# Shaping a nanobody against a GIY-YIG domain-containing protein

Our target is a GIY-YIG domain-containing protein, with this sequence: MARRKHRYYVYVVVLDDKVWNEARFRRANPDYRFDKPCVYVGMTGLDPDLRFDRHKAGIQANRYVRDYGLRLVPELYEVFNPMPYRGAQEMEVELAIGLREAGYGVWQA

Our starting binder is a nanobody: QVQLVESGGGLVQAGGSLRLSCAASGFTPGFGIMAWFRRAPGKEREFVAAINLSSGRAFYTDSVKGRFTISRDHAKNTVSLQMNSLRPEDTAVYYCATTDVSRVSLYWGQGTRVTVSA

Modelled complex:
């Protein structure tokens, strides 16, 4: 069985609008446009569906995804996957920047 | 509607060069990342390179660093992949791809074939 050292994934989770009640989320998004979604951008070596389920179960979870995560949005990221680790790191950063430029509220841990 | 069209593929000897282009039409993609992927016969697709269209910042898979250069032309709404020092292992169909945050959609081109002979 071949090892797949370069199989990493970026993903985007849409967050319940109630995340805007979090002061840290607001401070991270000074340019948020209220008609745009709030999202979490991450990367993982796991299948994004599995990673999302782990977030919701509180297993090595980001608290915003655990408490506010609604669903994955594959249309925003699937085309870029899979990638090597360094590629996924760069894509995670650029994807978060691009979504903020488009007026989304974004969390990237 | 966003359309991506790749061009510039062909047959080349090892050590040679090719320049691929990806022309985008039908608008503005919802955010500014364009990526190249490739698929060799019988293999899974593989990330090659990406560029942030706003900043020009680029990143590459390790096997192509120093040999391939991704660049943008704002005026022509195109992204290019300059491929130097080509190897038989670079033989693949090359696709450009992007996502549109406004439509919550993703797009691929039809691909362009690159064959590198020993």
């Amino acid at each position: 069985m071949a090892r797949r050292k370069h199989r990493y994934y970026v993903y985007v989770v849409v967050l319940d609008d109630k995340v805007w009640n979090e002061a840290r989320f607001r401070r991270a998004n000074p340019d948020y446009r209220f008609d745009k979604p709030c999202v979490y951008v991450g990367m993982t070596g796991l299948d994004p569906d599995l990673r999302f389920d782990r977030h919701k179960a509180g297993i090595q979870a980001n608290r915003y995804v655990r408490d506010y995560g609604l669903r994955l949005v594959p249309e925003l990221y699937e085309v870029f996957n899979p990638m090597p680790y360094r590629g996924a790191q760069e894509m995670e950063v650029e994807l978060a920047i691009g979504l903020r430029e488009a007026g989304y509220g974004v969390w990237q841990a | 509607q966003v359309q991506l069209v790749e061009s510039g593929g062909g047959l080349v000897q090892a050590g040679g060069s090719l320049r691929l282009s990806c022309a985008a039409s039908g608008f503005t993609p919802g955010f500014g990342i364009m990526a190249w992927f490739r698929r060799a016969p019988g293999k899974e697709r593989e990330f090659v390179a990406a560029i942030n269209l706003s900043s020009g910042r680029a990143f590459y898979t390790d096997s192509v660093k120093g040999r391939f250069t991704i660049s943008r032309d704002h005026a022509k709404n195109t992204v290019s992949l300059q491929m130097n020092s080509l190897r038989p292992e670079d033989t693949a169909v090359y696709y450009c791809a992007t996502t549109d945050v406004s439509r919550v959609s993703l797009y691929w081109g039809q691909g362009t074939r690159v064959t590198v002979s020993a």

All the structures and outcomes here are computed, so any effect on binding is a prediction with no experimental measurement behind it. Residues are numbered sequentially along each chain, without an antibody numbering scheme.

The site is a mostly helical surface of the target. It offers hydrophobic side chains, including Leu76, Val79, Phe80, Met91, Leu95 and Leu99, alongside the acidic Glu75, Glu90, Glu94 and Glu101. The nanobody meets it with all three binding loops, CDR1, CDR2 and CDR3, and with part of its framework. We take the candidates one substitution at a time and compare each with the current lead, meaning the best design so far.

## CDR2 and the helix around target Glu94

We begin with F59S in CDR2, which is far inferior to the starting design by the score. The binder's Phe59 lies against Gly87, Glu90 and Met91 of the target. With serine, the complex cannot be modelled reliably, so we have no new contacts to read. A small, polar side chain probably cannot replace the broad surface that the ring lays on this helix.

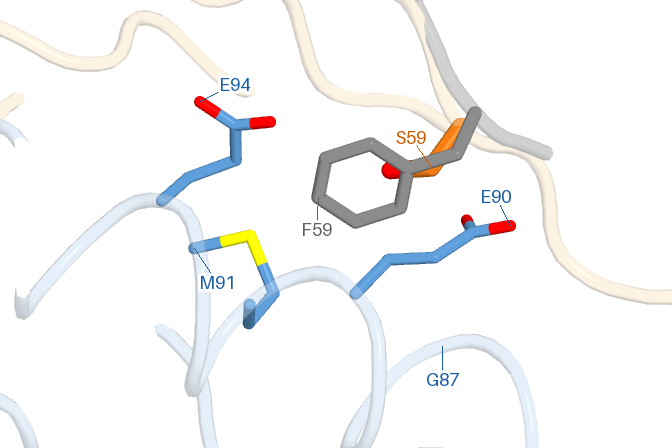
F59S is shown near target Gly87, Glu90, Met91 and Glu94, with the old side chain gray, the new one orange and the target's residues blue. Only one of the repeated predictions is pictured each time, with dashes for its possible hydrogen bonds; only those that persist from model to model count as bonds in the text.

The nearby substitution R57F comes out about level by the score, and the current lead stays. The binder's Arg57 forms a salt bridge with target Glu94, whereas phenylalanine simply rests against that residue. Binder Asn52 also stops packing there. It seems that an aromatic face can roughly make up for the lost charge pair.

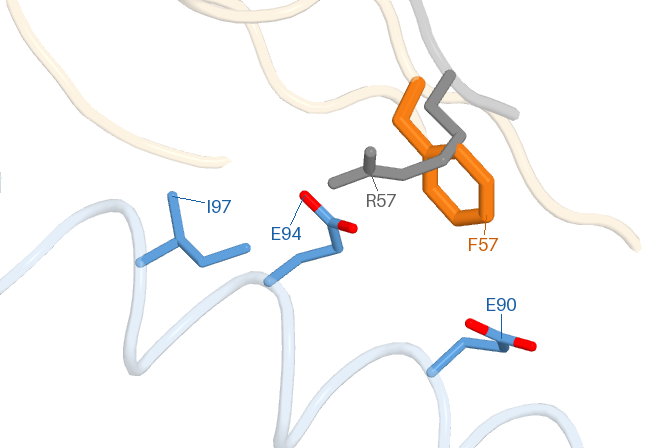
R57F is shown beside target Glu90, Glu94 and Ile97.

## CDR1 and the base of CDR3

With F31W in CDR1, the score is essentially unchanged. The binder's Phe31 only grazes target Gly98, while the larger tryptophan lies against Leu95, Gly98 and Glu101. Those added contacts bring no clear advantage, for reasons they do not reveal, and Phe31 remains.

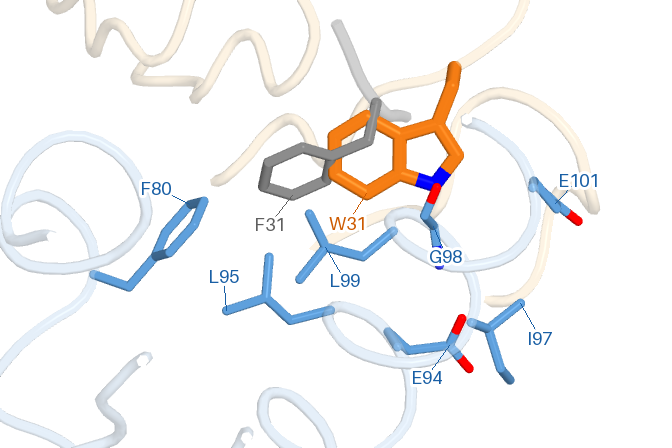
F31W appears among target residues including Leu95, Gly98 and Glu101.

T98Y, at the base of CDR3, is comparable to the current lead by the score and is not retained. The binder's Thr98 makes glancing contact with target Val79 and Phe80, and tyrosine finds no lasting partner on the target. Apparently neither side chain contributes much to the interface.

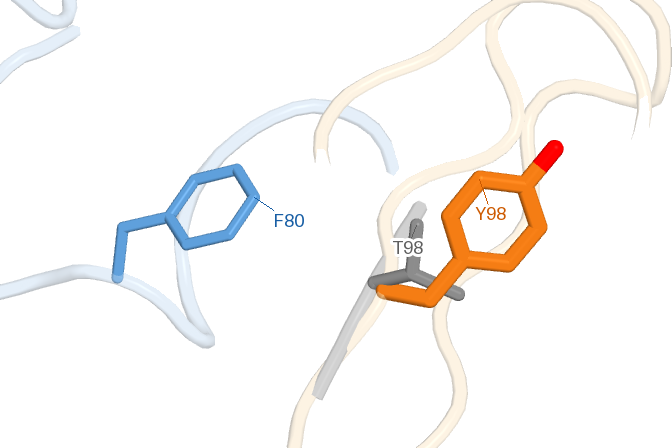
T98Y is drawn with target Phe80.

## Across the target's helices, from Glu94 to Phe80

Back in CDR2, the candidate F59V is inferior by the score. Valine still touches target Gly87, Glu90 and Met91, as phenylalanine does. Elsewhere, binder Phe47 even gains contact with target Met91, and binder Asp62 with target Pro84. Yet touching the same residues need not mean covering them equally well. Together with the serine result, this suggests that a small hydrophobic group does only part of the ring's job.

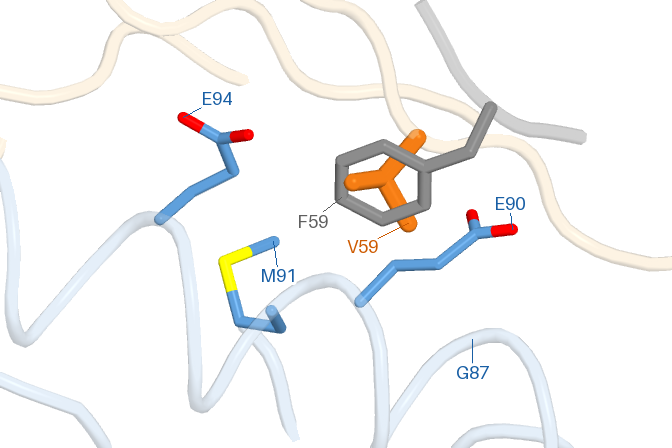
F59V faces target Gly87, Glu90, Met91 and Glu94.

N52H, in the same loop, also proves inferior by the score. The binder's Asn52 hydrogen-bonds to target Glu94 and sits against it. Histidine bonds to the backbone of Glu94, keeps the packing and reaches target Ile97 as well. The contacts alone do not explain the decline, though the compact amide may fit this spot more comfortably than a rigid ring.

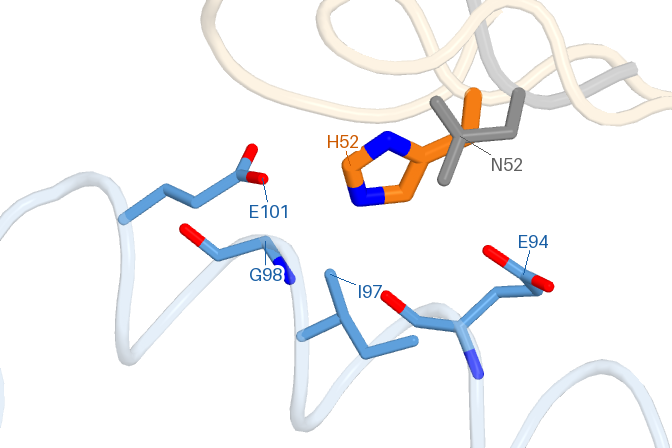
N52H is shown with target Glu94, Ile97, Gly98 and Glu101.

Now consider I33G in CDR1, which by the score is greatly inferior. The binder's Ile33 nestles among target Phe80, Met91, Glu94 and Leu95, spanning both helices. The glycine variant yields no dependable bound arrangement. Removing the side chain probably leaves a hole in a largely hydrophobic patch, and it may loosen the loop too.

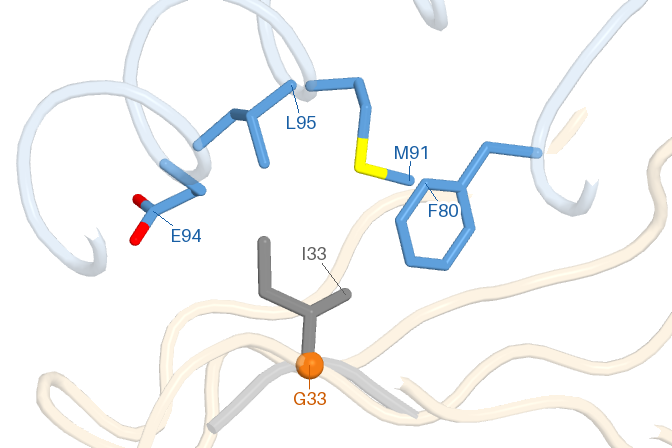
I33G is laid onto the earlier design's pose, beside target Phe80, Met91, Glu94 and Leu95.

The CDR3 substitution T99F is inferior by the score, again by a wide margin. The binder's Thr99 hydrogen-bonds to the backbone of target Glu75 and fits against Leu76 and Phe80. With phenylalanine, the nanobody's placement is too uncertain to interpret. The ring has no hydroxyl to offer, and it is plausibly too bulky for the space that threonine fills.

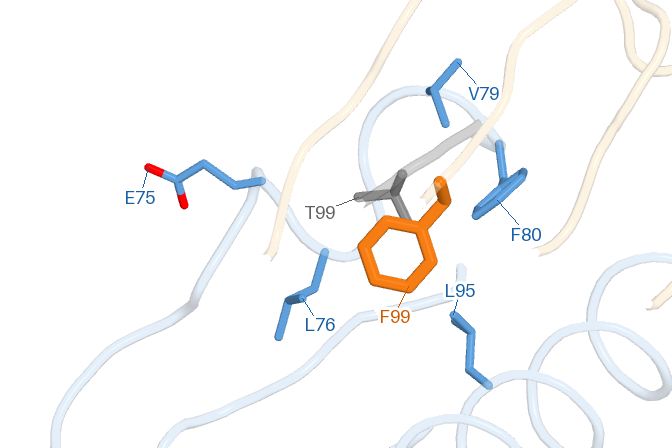
T99F is drawn with target Glu75, Leu76, Val79, Phe80 and Leu95.

## Binder position 57 and the neighbouring glutamates

The candidate carrying R57I is inferior to the current lead by the score. Arginine's salt bridge to target Glu94 disappears, and isoleucine only brushes that residue. Farther away, binder Trp108 loses its contact with target Val79. Since phenylalanine is tolerated here, lost charge is unlikely to be the whole story. Isoleucine seems to lack the reach to offer much in exchange.

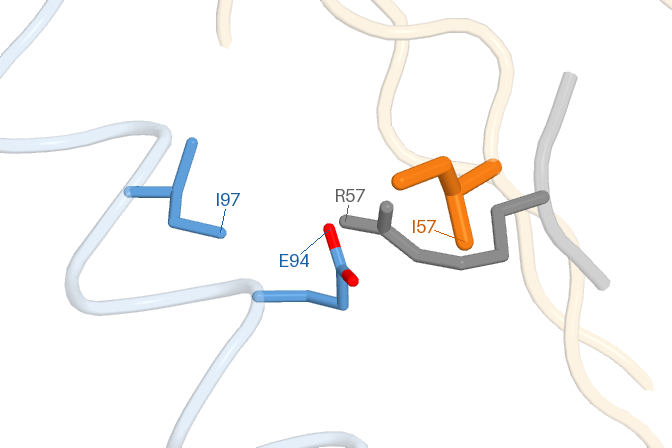
R57I appears next to target Glu94 and Ile97.

At the same position, R57Y is superior by the score and becomes the current lead. In place of the salt bridge, tyrosine lies against target Glu90 and Glu94 and hydrogen-bonds to Glu90. Binder Asn52 stops packing against Glu94, just as it does with phenylalanine. That comparison is useful, because the two rings differ only by a hydroxyl. The likely advantage is that tyrosine combines aromatic packing with a hydrogen-bond donor suited to an acidic neighbour.

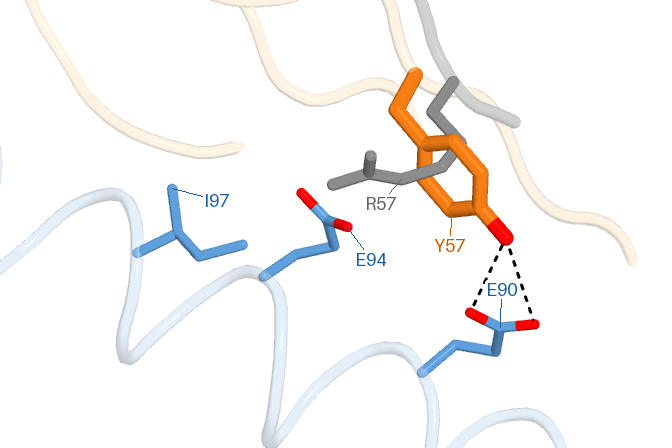
R57Y is shown alongside target Glu90, Glu94 and Ile97.

## CDR3 along target Glu75 and Leu76

With Tyr57 in place, L106G is superior by the score, and it too is carried forward. The binder's Leu106 leans on target Glu75 and Val79. Glycine gives up that packing, but its backbone forms a hydrogen bond with the backbone of Glu75. Losing the side chain, or gaining flexibility, may let the chains approach more closely. Notice how differently glycine fares here and at binder position 33.

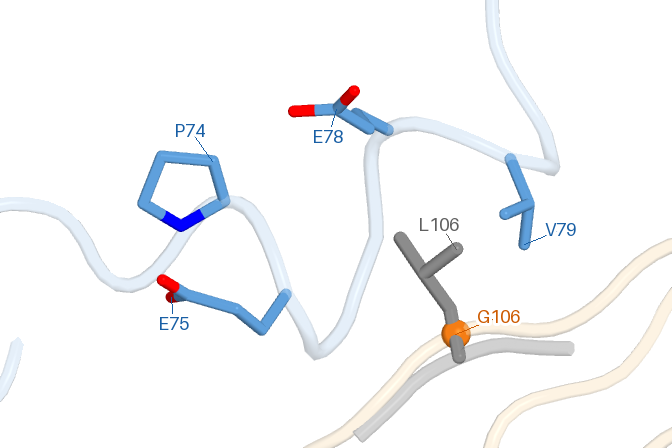
L106G is drawn near target Pro74, Glu75, Glu78 and Val79.

V101I makes little difference by the score, so the current lead keeps its valine. The binder's Val101 contacts target Leu76 and Leu99, and its backbone hydrogen-bonds to Tyr104. Isoleucine instead packs against target Gly98, Leu99 and Tyr104 without that bond, while binder Thr99 gains a hydrogen bond to the backbone of target Leu76. The gains and losses appear to cancel.

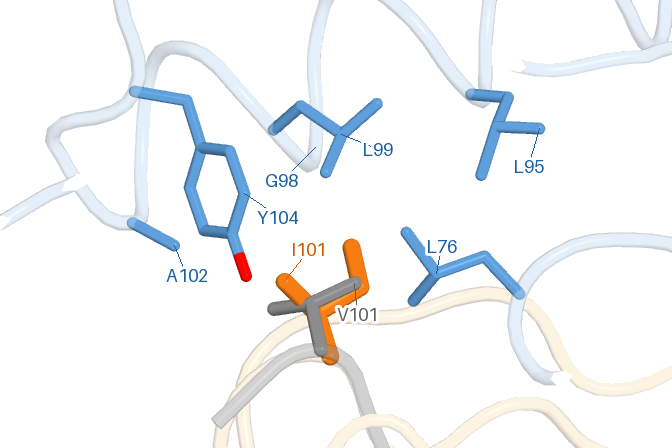
V101I is shown among target residues including Leu76, Gly98, Leu99 and Tyr104.

## CDR2 and CDR1, from target Glu90 to Gly98

Next is Y57L, which is markedly inferior to the current lead by the score. Tyrosine's hydrogen bond to target Glu90 and its packing along Glu90 and Glu94 give way to a faint contact with Glu94. This echoes the isoleucine result. Branched aliphatic side chains seem poorly matched to these glutamates, which a long, charged arginine or an aromatic ring can engage. Tyr57 stays.

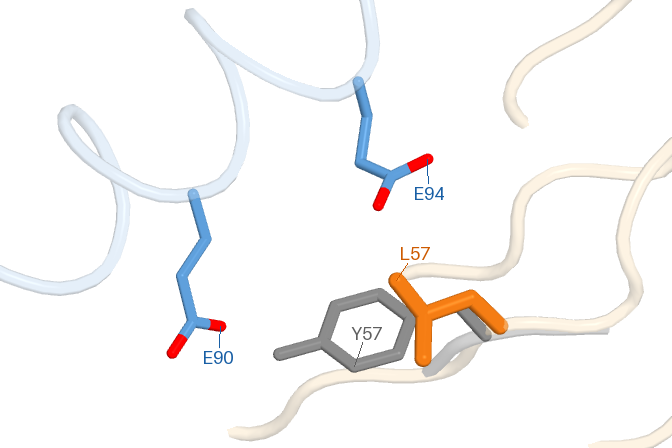
Y57L sits opposite target Glu90 and Glu94.

In CDR1, G32T gives a candidate that is superior by the score, and Thr32 joins Tyr57 and Gly106 in the current lead. The binder's Gly32 has no persistent contact with the target, whereas threonine settles against target Gly98. A glycine in a helix leaves room for a neighbour's side chain, and threonine plausibly fills it. It may also steady the binder's loop.

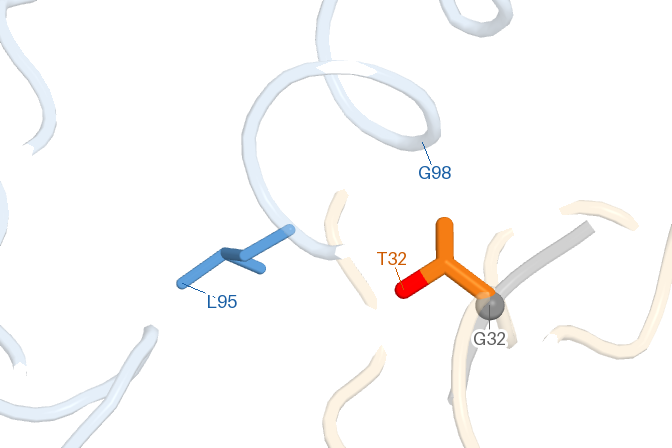
G32T is drawn beside target Leu95 and Gly98.

## The middle of CDR3

By the score, V101L roughly ties with the current lead, and it is not adopted. Here the binder's Val101 touches target Leu76, Leu99 and Tyr104. Leucine shifts that packing to Gly98, Leu99 and Ala102 while preserving the hydrogen bond from its backbone to Tyr104. With isoleucine also neutral, this patch appears to accept several aliphatic shapes.

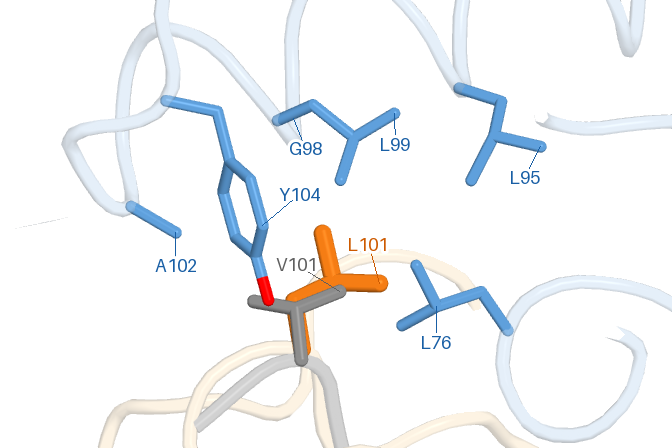
V101L appears with target residues including Leu76, Gly98, Leu99, Ala102 and Tyr104.

Next door, D100G is far inferior by the score, and aspartate stays. The binder's Asp100 only skims target Leu76, while glycine makes a main-chain hydrogen bond with the backbone of target Glu75. However, binder Phe37 and Ala97 both lose contact with target Val79, and binder Val101 loses target Leu76. Aspartate may therefore help hold the loop in a shape that lets other residues pack.

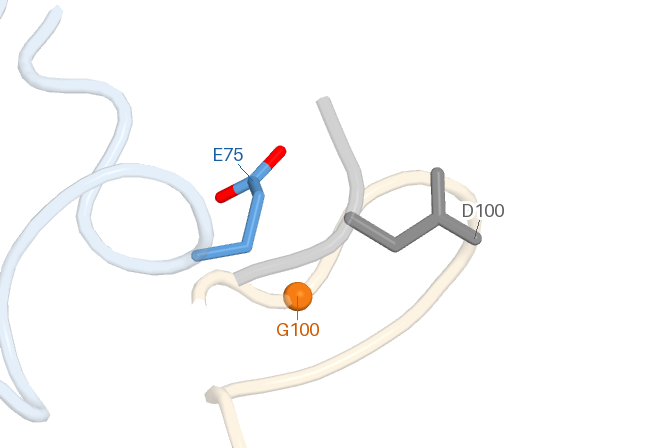
D100G is shown with target Glu75, with the old binder laid onto the new pose.

## The interface as a whole

The best design overall carries G32T, R57Y and L106G. It is far superior to the start by the score, and its interface is predicted with confidence.

Here is its sequence: QVQLVESGGGLVQAGGSLRLSCAASGFTPGFTIMAWFRRAPGKEREFVAAINLSSGYAFYTDSVKGRFTISRDHAKNTVSLQMNSLRPEDTAVYYCATTDVSRVSGYWGQGTRVTVSA

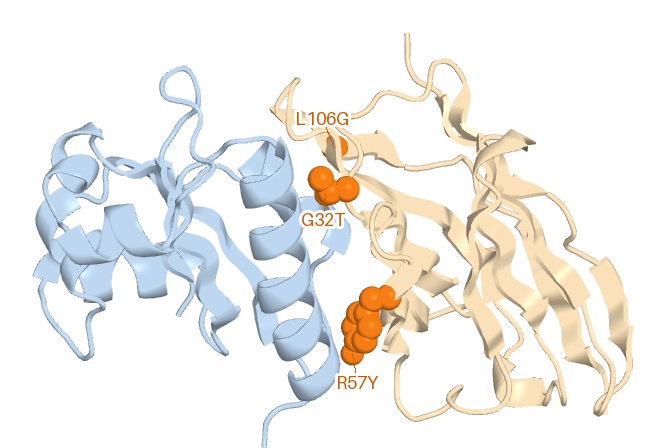
The whole final complex has the target in pale blue and the binder in pale orange, with side chains that differ from the start as orange spheres.

So what does this target want from a binder? The predictions favor hydrophobic cover for its helices. Binder Ile33 sits against target Phe80, Met91 and Leu95, and the ring of binder Phe59 lies along target Glu90, Met91 and Glu94. The framework's Phe37, Phe47 and Trp108 extend that cover, although no candidate tests them.

Around this core, the predictions favor tyrosine at binder position 57 to engage the glutamates, asparagine over histidine at 52, and threonine over glycine at 32. In CDR3, they favor a compact threonine at 99, aspartate retained at 100, any of valine, isoleucine or leucine at 101, and glycine at 106, where the backbone can bond to target Glu75.

They argue against shrinking binder positions 33 or 59, putting a branched aliphatic residue at 57, placing a bulky ring at 99, or introducing glycine at 100. An extra contact is not enough by itself, and it has to be weighed against what happens to the packing around it.